# Reshaping a minibinder against a DUF4406 protein

The starting design is a 70-residue minibinder that lays two helices against a bacterial DUF4406 domain-containing protein. All structures and binding outcomes described here come from computation, not from experiment.

Target sequence: MSKPVVYIASPYTKGDVAMNTHFQCKTFDTLLTDGKVWPIAPLWSHFQHTVFPRPYADWIAYDQALLPLYDACLRLTAHLPQVGYTQTESSGADGEVETFKRLGKPVFYSVEELYRWVDSRNAG

Starting binder sequence: SLDELEAEHEAVIKLSAEDGARNLLAVATLLTLADVAARFERGDEDATINSPESQELMRRSERIARRYSP

The two are predicted to dock like this:
């Protein structure tokens, strides 16, 4: 089967924005390096907004419209043990999880769970 | 506060270097943009990179990034 496209849902505004951003970038890089999935990290809209701003509702509609294109959701706690940082709560990430559930698409809560699912698809 | 944000940026820039990031100035810029975007998402519809606070945070983060750069 082709590589699944996997959306990373993790905290952003709740807790430490810098730590959350680093965690998402590092997670993206790890997934891309491992080569089992195509990762999606929804950070581009933040850069786009700072250059050409628009109402927040436009970004919500845009992000929600794209979720049906992805195969699965990876919902993670932002965890950086080297600096003692953990952030689990995120209403944004939880809202995205609910959208994937409504679409009947799988949601995983660790990279290990995700990779077991990928491996089982490929073994078939 | 600005001092708290700077400390957070320094921790992440140092961690980014340890994790093999190739351009710590780009990391500093990204973290400042992330702060502006977060303020916007929290309800500050006027959040902007051009505010004096954002510009000072960017300058501090860039100085930190230069210290950790080869």
């Amino acid at each position: 089967m082709s590589k699944p496209v996997v959306y990373i849902a993790s905290p952003y505004t709740k807790g430490d924005v810098a730590m959350n951003t680093h965690f998402q970038c590092k997670t993206f890089d790890t997934l891309l390096t491992d080569g089992k999935v195509w990762p999606i990290a929804p950070l581009w809209s933040h850069f786009q907004h700072t250059v050409f701003p628009r109402p927040y509702a436009d970004w919500i509609a845009y992000d929600q419209a794209l979720l049906p294109l992805y195969d699965a959701c990876l919902r993670l706690t932002a965890h950086l043990p080297q600096v003692g940082y953990t952030q689990t709560e995120s209403s944004g990430a939880d809202g995205e999880v609910e959208t994937f559930k409504r679409l009947g698409k799988p949601v995983f809560y660790s990279v290990e769970e995700l990779y077991r699912w990928v491996d089982s698809r490929n073994a078939g | 506060s600005l001092d708290e944000l700077e400390a957070e940026h320094e921790a992440v820039i140092k961690l980014s270097a340890e994790d093999g990031a190739r351009n710590l100035l780009a990391v500093a810029t990204l973290l400042t943009l992330a702060d502006v975007a977060a303020r916007f998402e929290r309800g500050d519809e006027d959040a902007t990179i051009n505010s004096p606070e954002s510009q000072e945070l960017m300058r501090r983060s860039e100085r930190i990034a230069r210290r950790y750069s080869p």

Binder helix 1 runs past target A18, M19 and H22 and forms a salt bridge to target K26. Helix 2 covers target T21, the loop carrying Y12 and T13, and the stretch from H46 to Y56. Mutations always refer to the binder, and each design is compared with the parent, the best design up to that point.

## Helix 2 and the loop beyond it

The first design carries I49A, which shortens a binder loop residue that has no lasting contact with the target. The computed result is much weaker binding, and the binder cannot be placed reliably. Interface contacts do not explain this, though the isoleucine may support the binder's own fold.

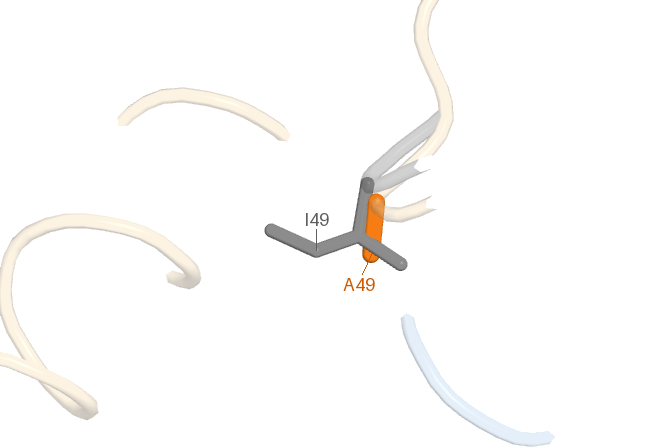
Binder mutation I49A, with the old side chain gray and the new one orange; target residues, blue in these close-ups, are too distant to appear here. Here and below, any dashes link polar atoms that lie close in one sampled model; the discussion ignores those that don't recur across predictions.

Binder A34 rests against target Y12 and T21, with a backbone hydrogen bond to Y12. Swap in A34M and the binder is predicted to bind much like the parent. Methionine keeps those contacts and reaches target H46, while binder A38 gains a backbone hydrogen bond to Y12. However, binder A37 loses touch with Y12 and binder E41 loses its hydrogen bond to H46. Gains and losses may cancel, and the mutation is not kept.

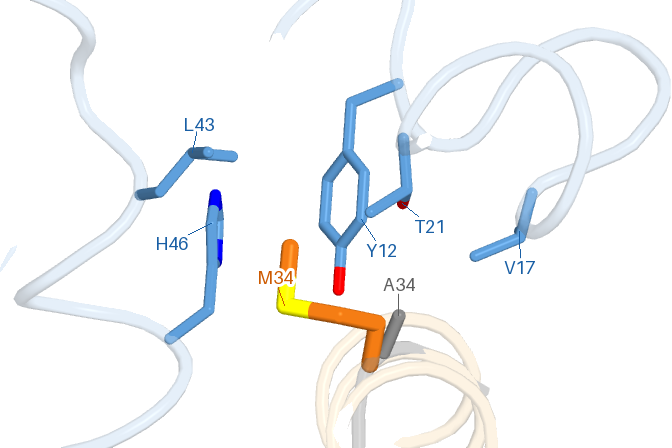
A34M among target Y12, V17, T21, L43 and H46.

Binder F40 lies against target H49 and Y56. If the binder takes on F40Q, its engagement with the target will likely be severely impaired. No dependable arrangement of the complex emerges. A flexible, polar glutamine is probably a poor substitute for a flat ring beside these aromatic residues.

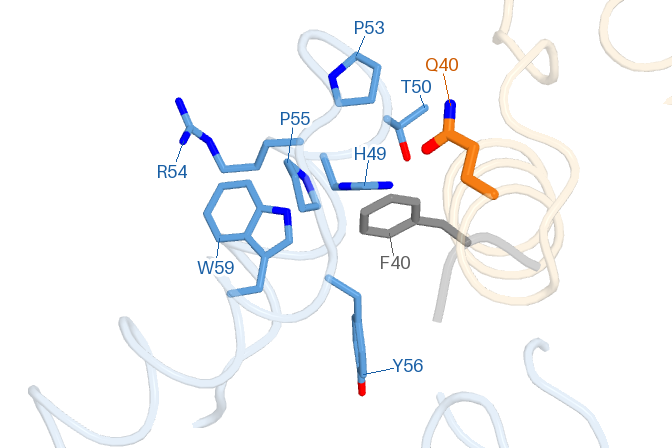
F40Q near target H49, T50, Y56 and W59.

## The nonpolar faces of both helices

V12I adds one carbon to a binder residue nestled among target A18, M19 and H22. The interface after this mutation is predicted to be far less stable, and the binder's position becomes uncertain. Although the chemistry is conservative, valine may already fill the available space.

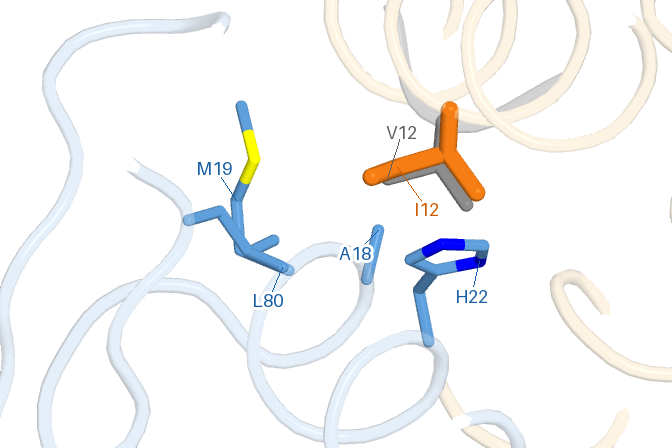
V12I beside target A18, M19, H22 and L80.

The next design is A11I+F40Y. Binder A11 only grazes target M19, while F40 contacts target H49 and Y56. The pair is computed to bind more tightly, and this design becomes the parent. Binder I11 now meets target M19 and V83, and Y40 stays against H49 but leaves Y56. Binder E41 shifts its hydrogen bond from target H46 to Y56 and moves off Y12, while binder L15 loses contact with target L80. Isoleucine plausibly covers more nonpolar surface and tyrosine preserves the ring, but neither mutation can be credited separately.

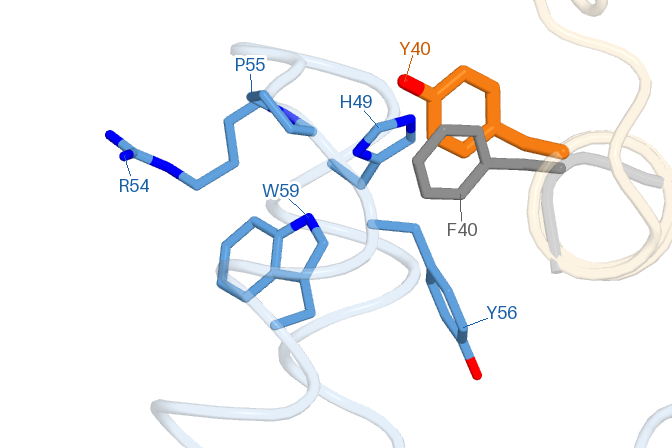
F40Y with target H49, R54, P55, Y56 and W59.

A34M returns on this new parent, where the alanine touches target Y12 and hydrogen-bonds to it through the backbone. With methionine swapped in, the binder is predicted to bind more strongly, and the mutation is carried forward. Binder M34 retains the Y12 interactions and adds target T21 and H46. Elsewhere, binder V36 meets target T50, A38 gains a backbone hydrogen bond to target Y12, and Y40 hydrogen-bonds to the backbone of target R54.

The earlier trade-off may no longer apply, since this parent already lacks the E41 bond to target H46. A mutation that looks neutral in one background can be worth revisiting in another.

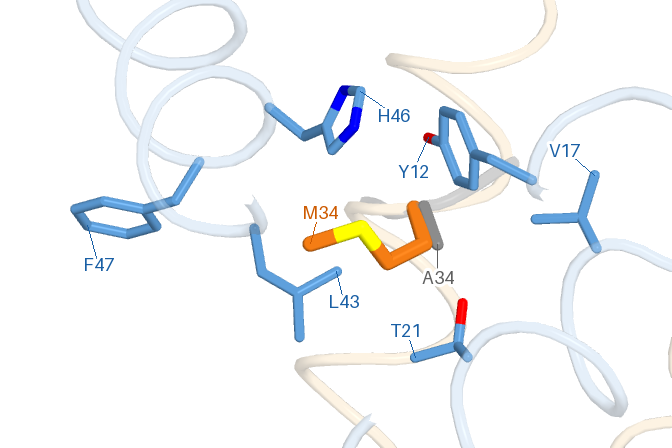
A34M surrounded by target Y12, V17, T21, H46 and F47.

## Along the target's Y12 loop

Binder A38 sits against target Y12 and V17, with its backbone hydrogen-bonded to Y12. If the binder takes on A38R, binding is expected to suffer badly, and no convincing complex is found. The helix approaches the target closely here, probably leaving too little room for a long, charged side chain.

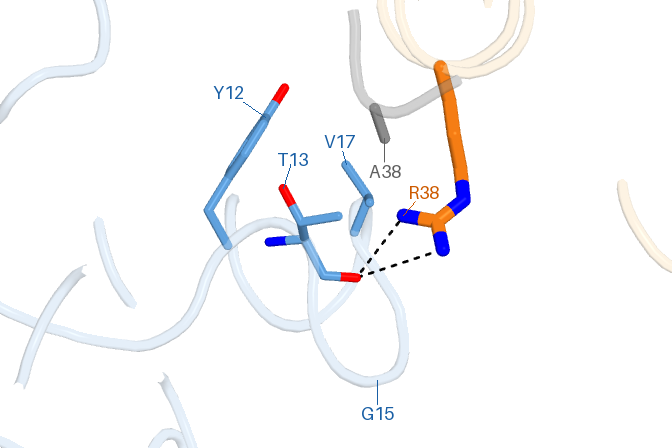
A38R next to target Y12, T13, G15 and V17.

Binder R42 leans on target T13 and hydrogen-bonds to its backbone. After R42D, the modelled interface is much less stable, with no well-defined placement for the binder. Aspartate is short, reverses the charge and is less favorable in a helix, and any of these could contribute.

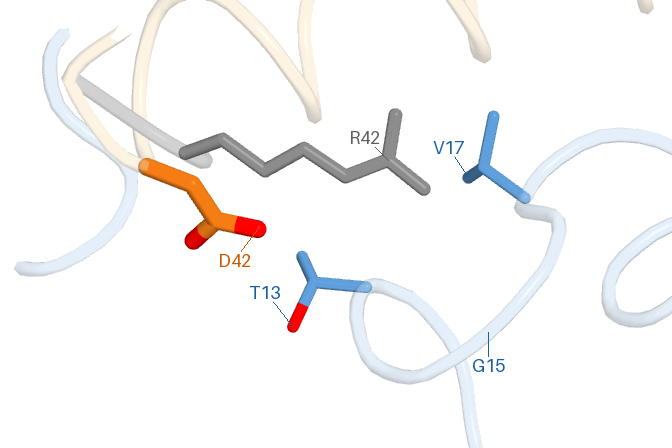
R42D facing target T13, G15 and V17.

## Polar contacts on both helices

S16A removes the binder hydroxyl that hydrogen-bonds to target H22. The computation gives tighter binding, making this design the parent. The alanine only brushes H22, so new contacts do not account for the gain. Alanine may stabilize helix 1, and the serine's hydrogen bond may have been worth little compared with bonding to water.

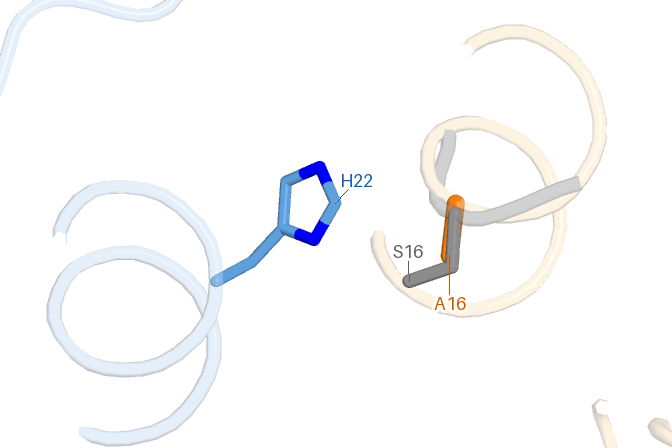
S16A beside target H22.

D19E+E41S changes an acidic residue on each helix. Binder D19 contacts target H22 and K26, hydrogen-bonding to the first and forming a salt bridge with the second. Binder E41 lies along target Y12, T13 and Y56 and hydrogen-bonds to Y56. Swap in both mutations and predicted binding weakens. E19 keeps the hydrogen bond and salt bridge but no longer rests against H22, while S41 retains only a contact with Y56, without the hydrogen bond. Serine's short reach is a plausible cause, although D19E may share the blame.

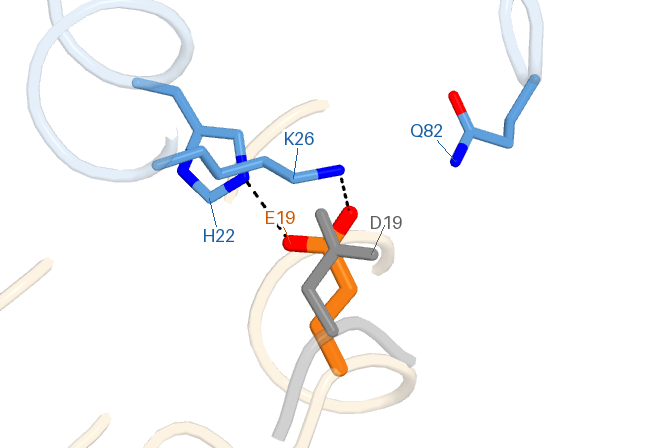
D19E with target H22, K26 and Q82.

In E8K+R42Q, the binder gives up a glutamate that touches the like-charged target D16, along with the arginine bonded to the backbone of target T13. Its engagement with the target will likely be preserved, and the parent stays. K8 still touches D16 and Q42 still touches T13, but the hydrogen bond to T13 disappears, as does the salt bridge from binder D19 to target K26. Position 42 apparently tolerates a fairly long neutral residue, at least in this combination.

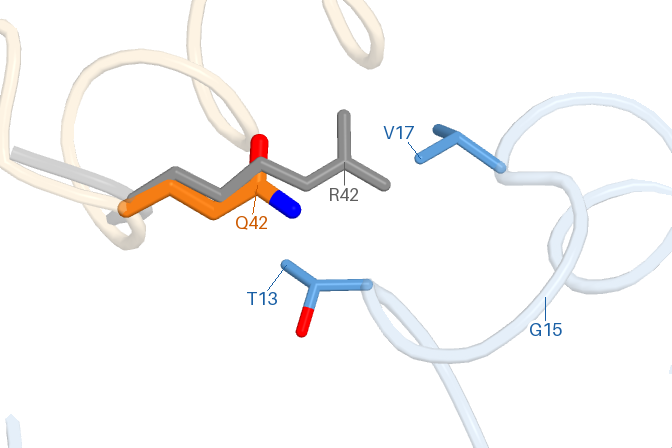
R42Q near target T13, G15 and V17.

E8K alone isolates the charge reversal beside target D16. The resulting interface is plausibly as stable as before, according to the prediction, so the mutation is not adopted. Lysine touches D16 without forming a salt bridge. Removing the like-charge pairing seems to offer little, perhaps because water screens it.

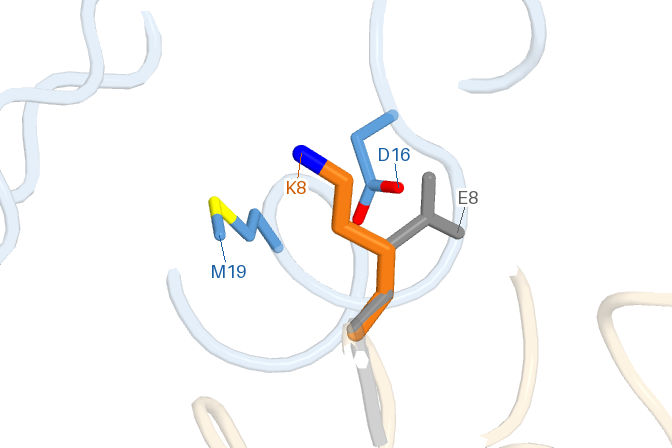
E8K alongside target D16 and M19.

## Helix 1 and the contact with target H46

L15T+D19L alters neighboring turns of helix 1. Binder L15 contacts target H22, L80, Q82 and V83, while D19 makes its polar bonds to target H22 and K26. Computed binding is far weaker, and the model finds no trustworthy fit. Threonine offers less nonpolar surface than leucine, and leucine cannot form aspartate's polar bonds. Either loss could be responsible.

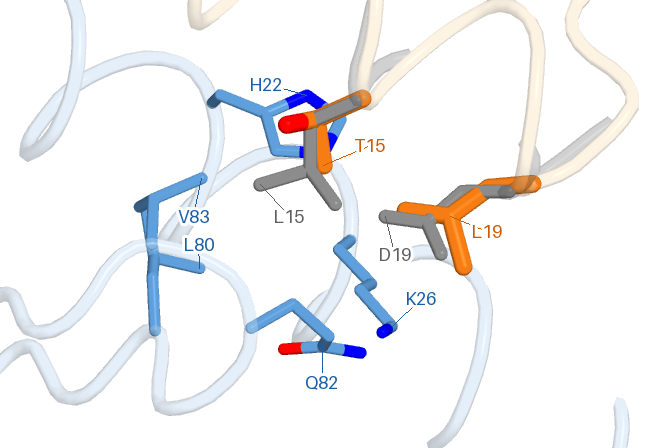
L15T+D19L laid onto the parent's pose, with target H22, K26, L80, Q82 and V83.

E8Y puts an aromatic ring in place of the binder glutamate next to target D16. With this swap, the binder is predicted to bind much more weakly. Tyrosine touches both D16 and target M19, so the contact pattern alone does not explain the drop. Since glutamate and lysine fare alike, the site may prefer a flexible, water-friendly side chain to a bulky ring.

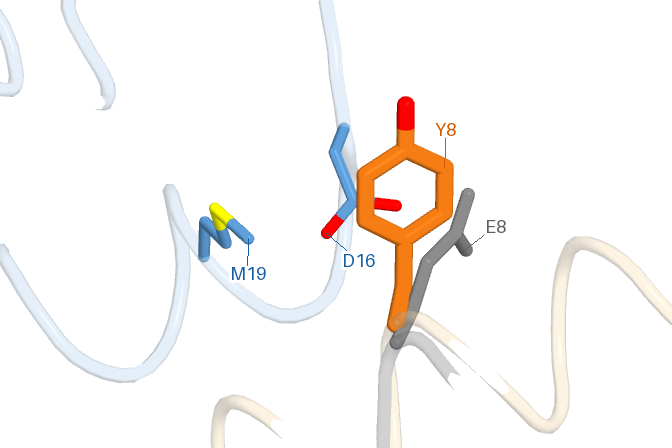
E8Y against target D16 and M19.

I11W+A37S changes the binder isoleucine that meets target M19 and V83 and the alanine that touches target H46. If the binder takes on both, its engagement is expected to be sharply impaired. The complex has no reliable predicted geometry. Tryptophan may crowd its site, or serine may put an unsatisfied hydroxyl into the interface, but this design cannot separate the two.

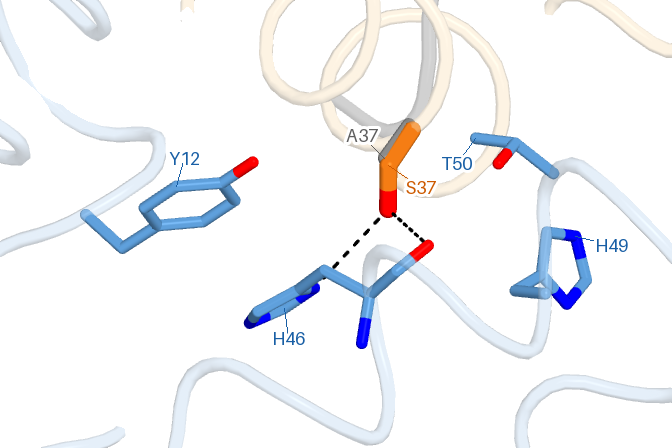
A37S among target Y12, H46, H49 and T50.

E8W+D19E replaces the binder glutamate beside target D16 and lengthens the aspartate bonded to target H22 and K26. The predicted interface is far less stable, and the binder's placement is again unresolved. Trouble from a large ring would agree with E8Y, but D19E has also appeared in a design with weaker predicted binding, so both remain suspect.

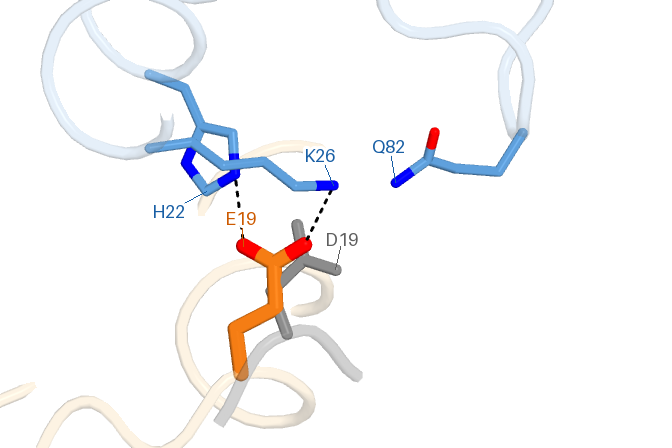
D19E by target H22, K26 and Q82.

## The whole interface

The best design is A11I+S16A+A34M+F40Y. It has a confidently modelled interface and is predicted to bind far better than the starting design.

Final binder sequence: SLDELEAEHEIVIKLAAEDGARNLLAVATLLTLMDVAARYERGDEDATINSPESQELMRRSERIARRYSP

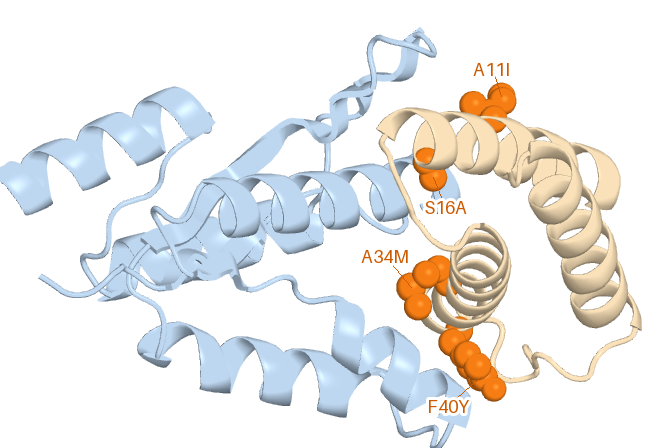
The final complex, with the target pale blue, the binder pale orange and side chains that differ from the start shown as orange spheres.

On helix 1, the predictions favor closely fitted aliphatic residues: binder I11, V12 and L15 cover the surface around target M19, H22 and V83. Alanine is preferred to serine at binder position 16, and D19 supplies the polar bonds to target H22 and K26. Binder position 8 accepts either charge.

On helix 2, binder L30, L31 and L33 provide nonpolar contacts that these designs leave untested. The predictions favor methionine at 34 between target Y12, T21 and H46, at least alongside I11 and Y40. They also favor keeping alanine at 37 and 38, an aromatic ring at 40 against target H49, and long polar side chains at 41 and 42 along the target's Y12 loop.

The changes to avoid, by these predictions, are extra bulk at binder positions 12 and 38, a ring at 8, glutamine at 40, aspartate at 42 and trimming I49 to alanine, even though that residue has no steady contact with the target.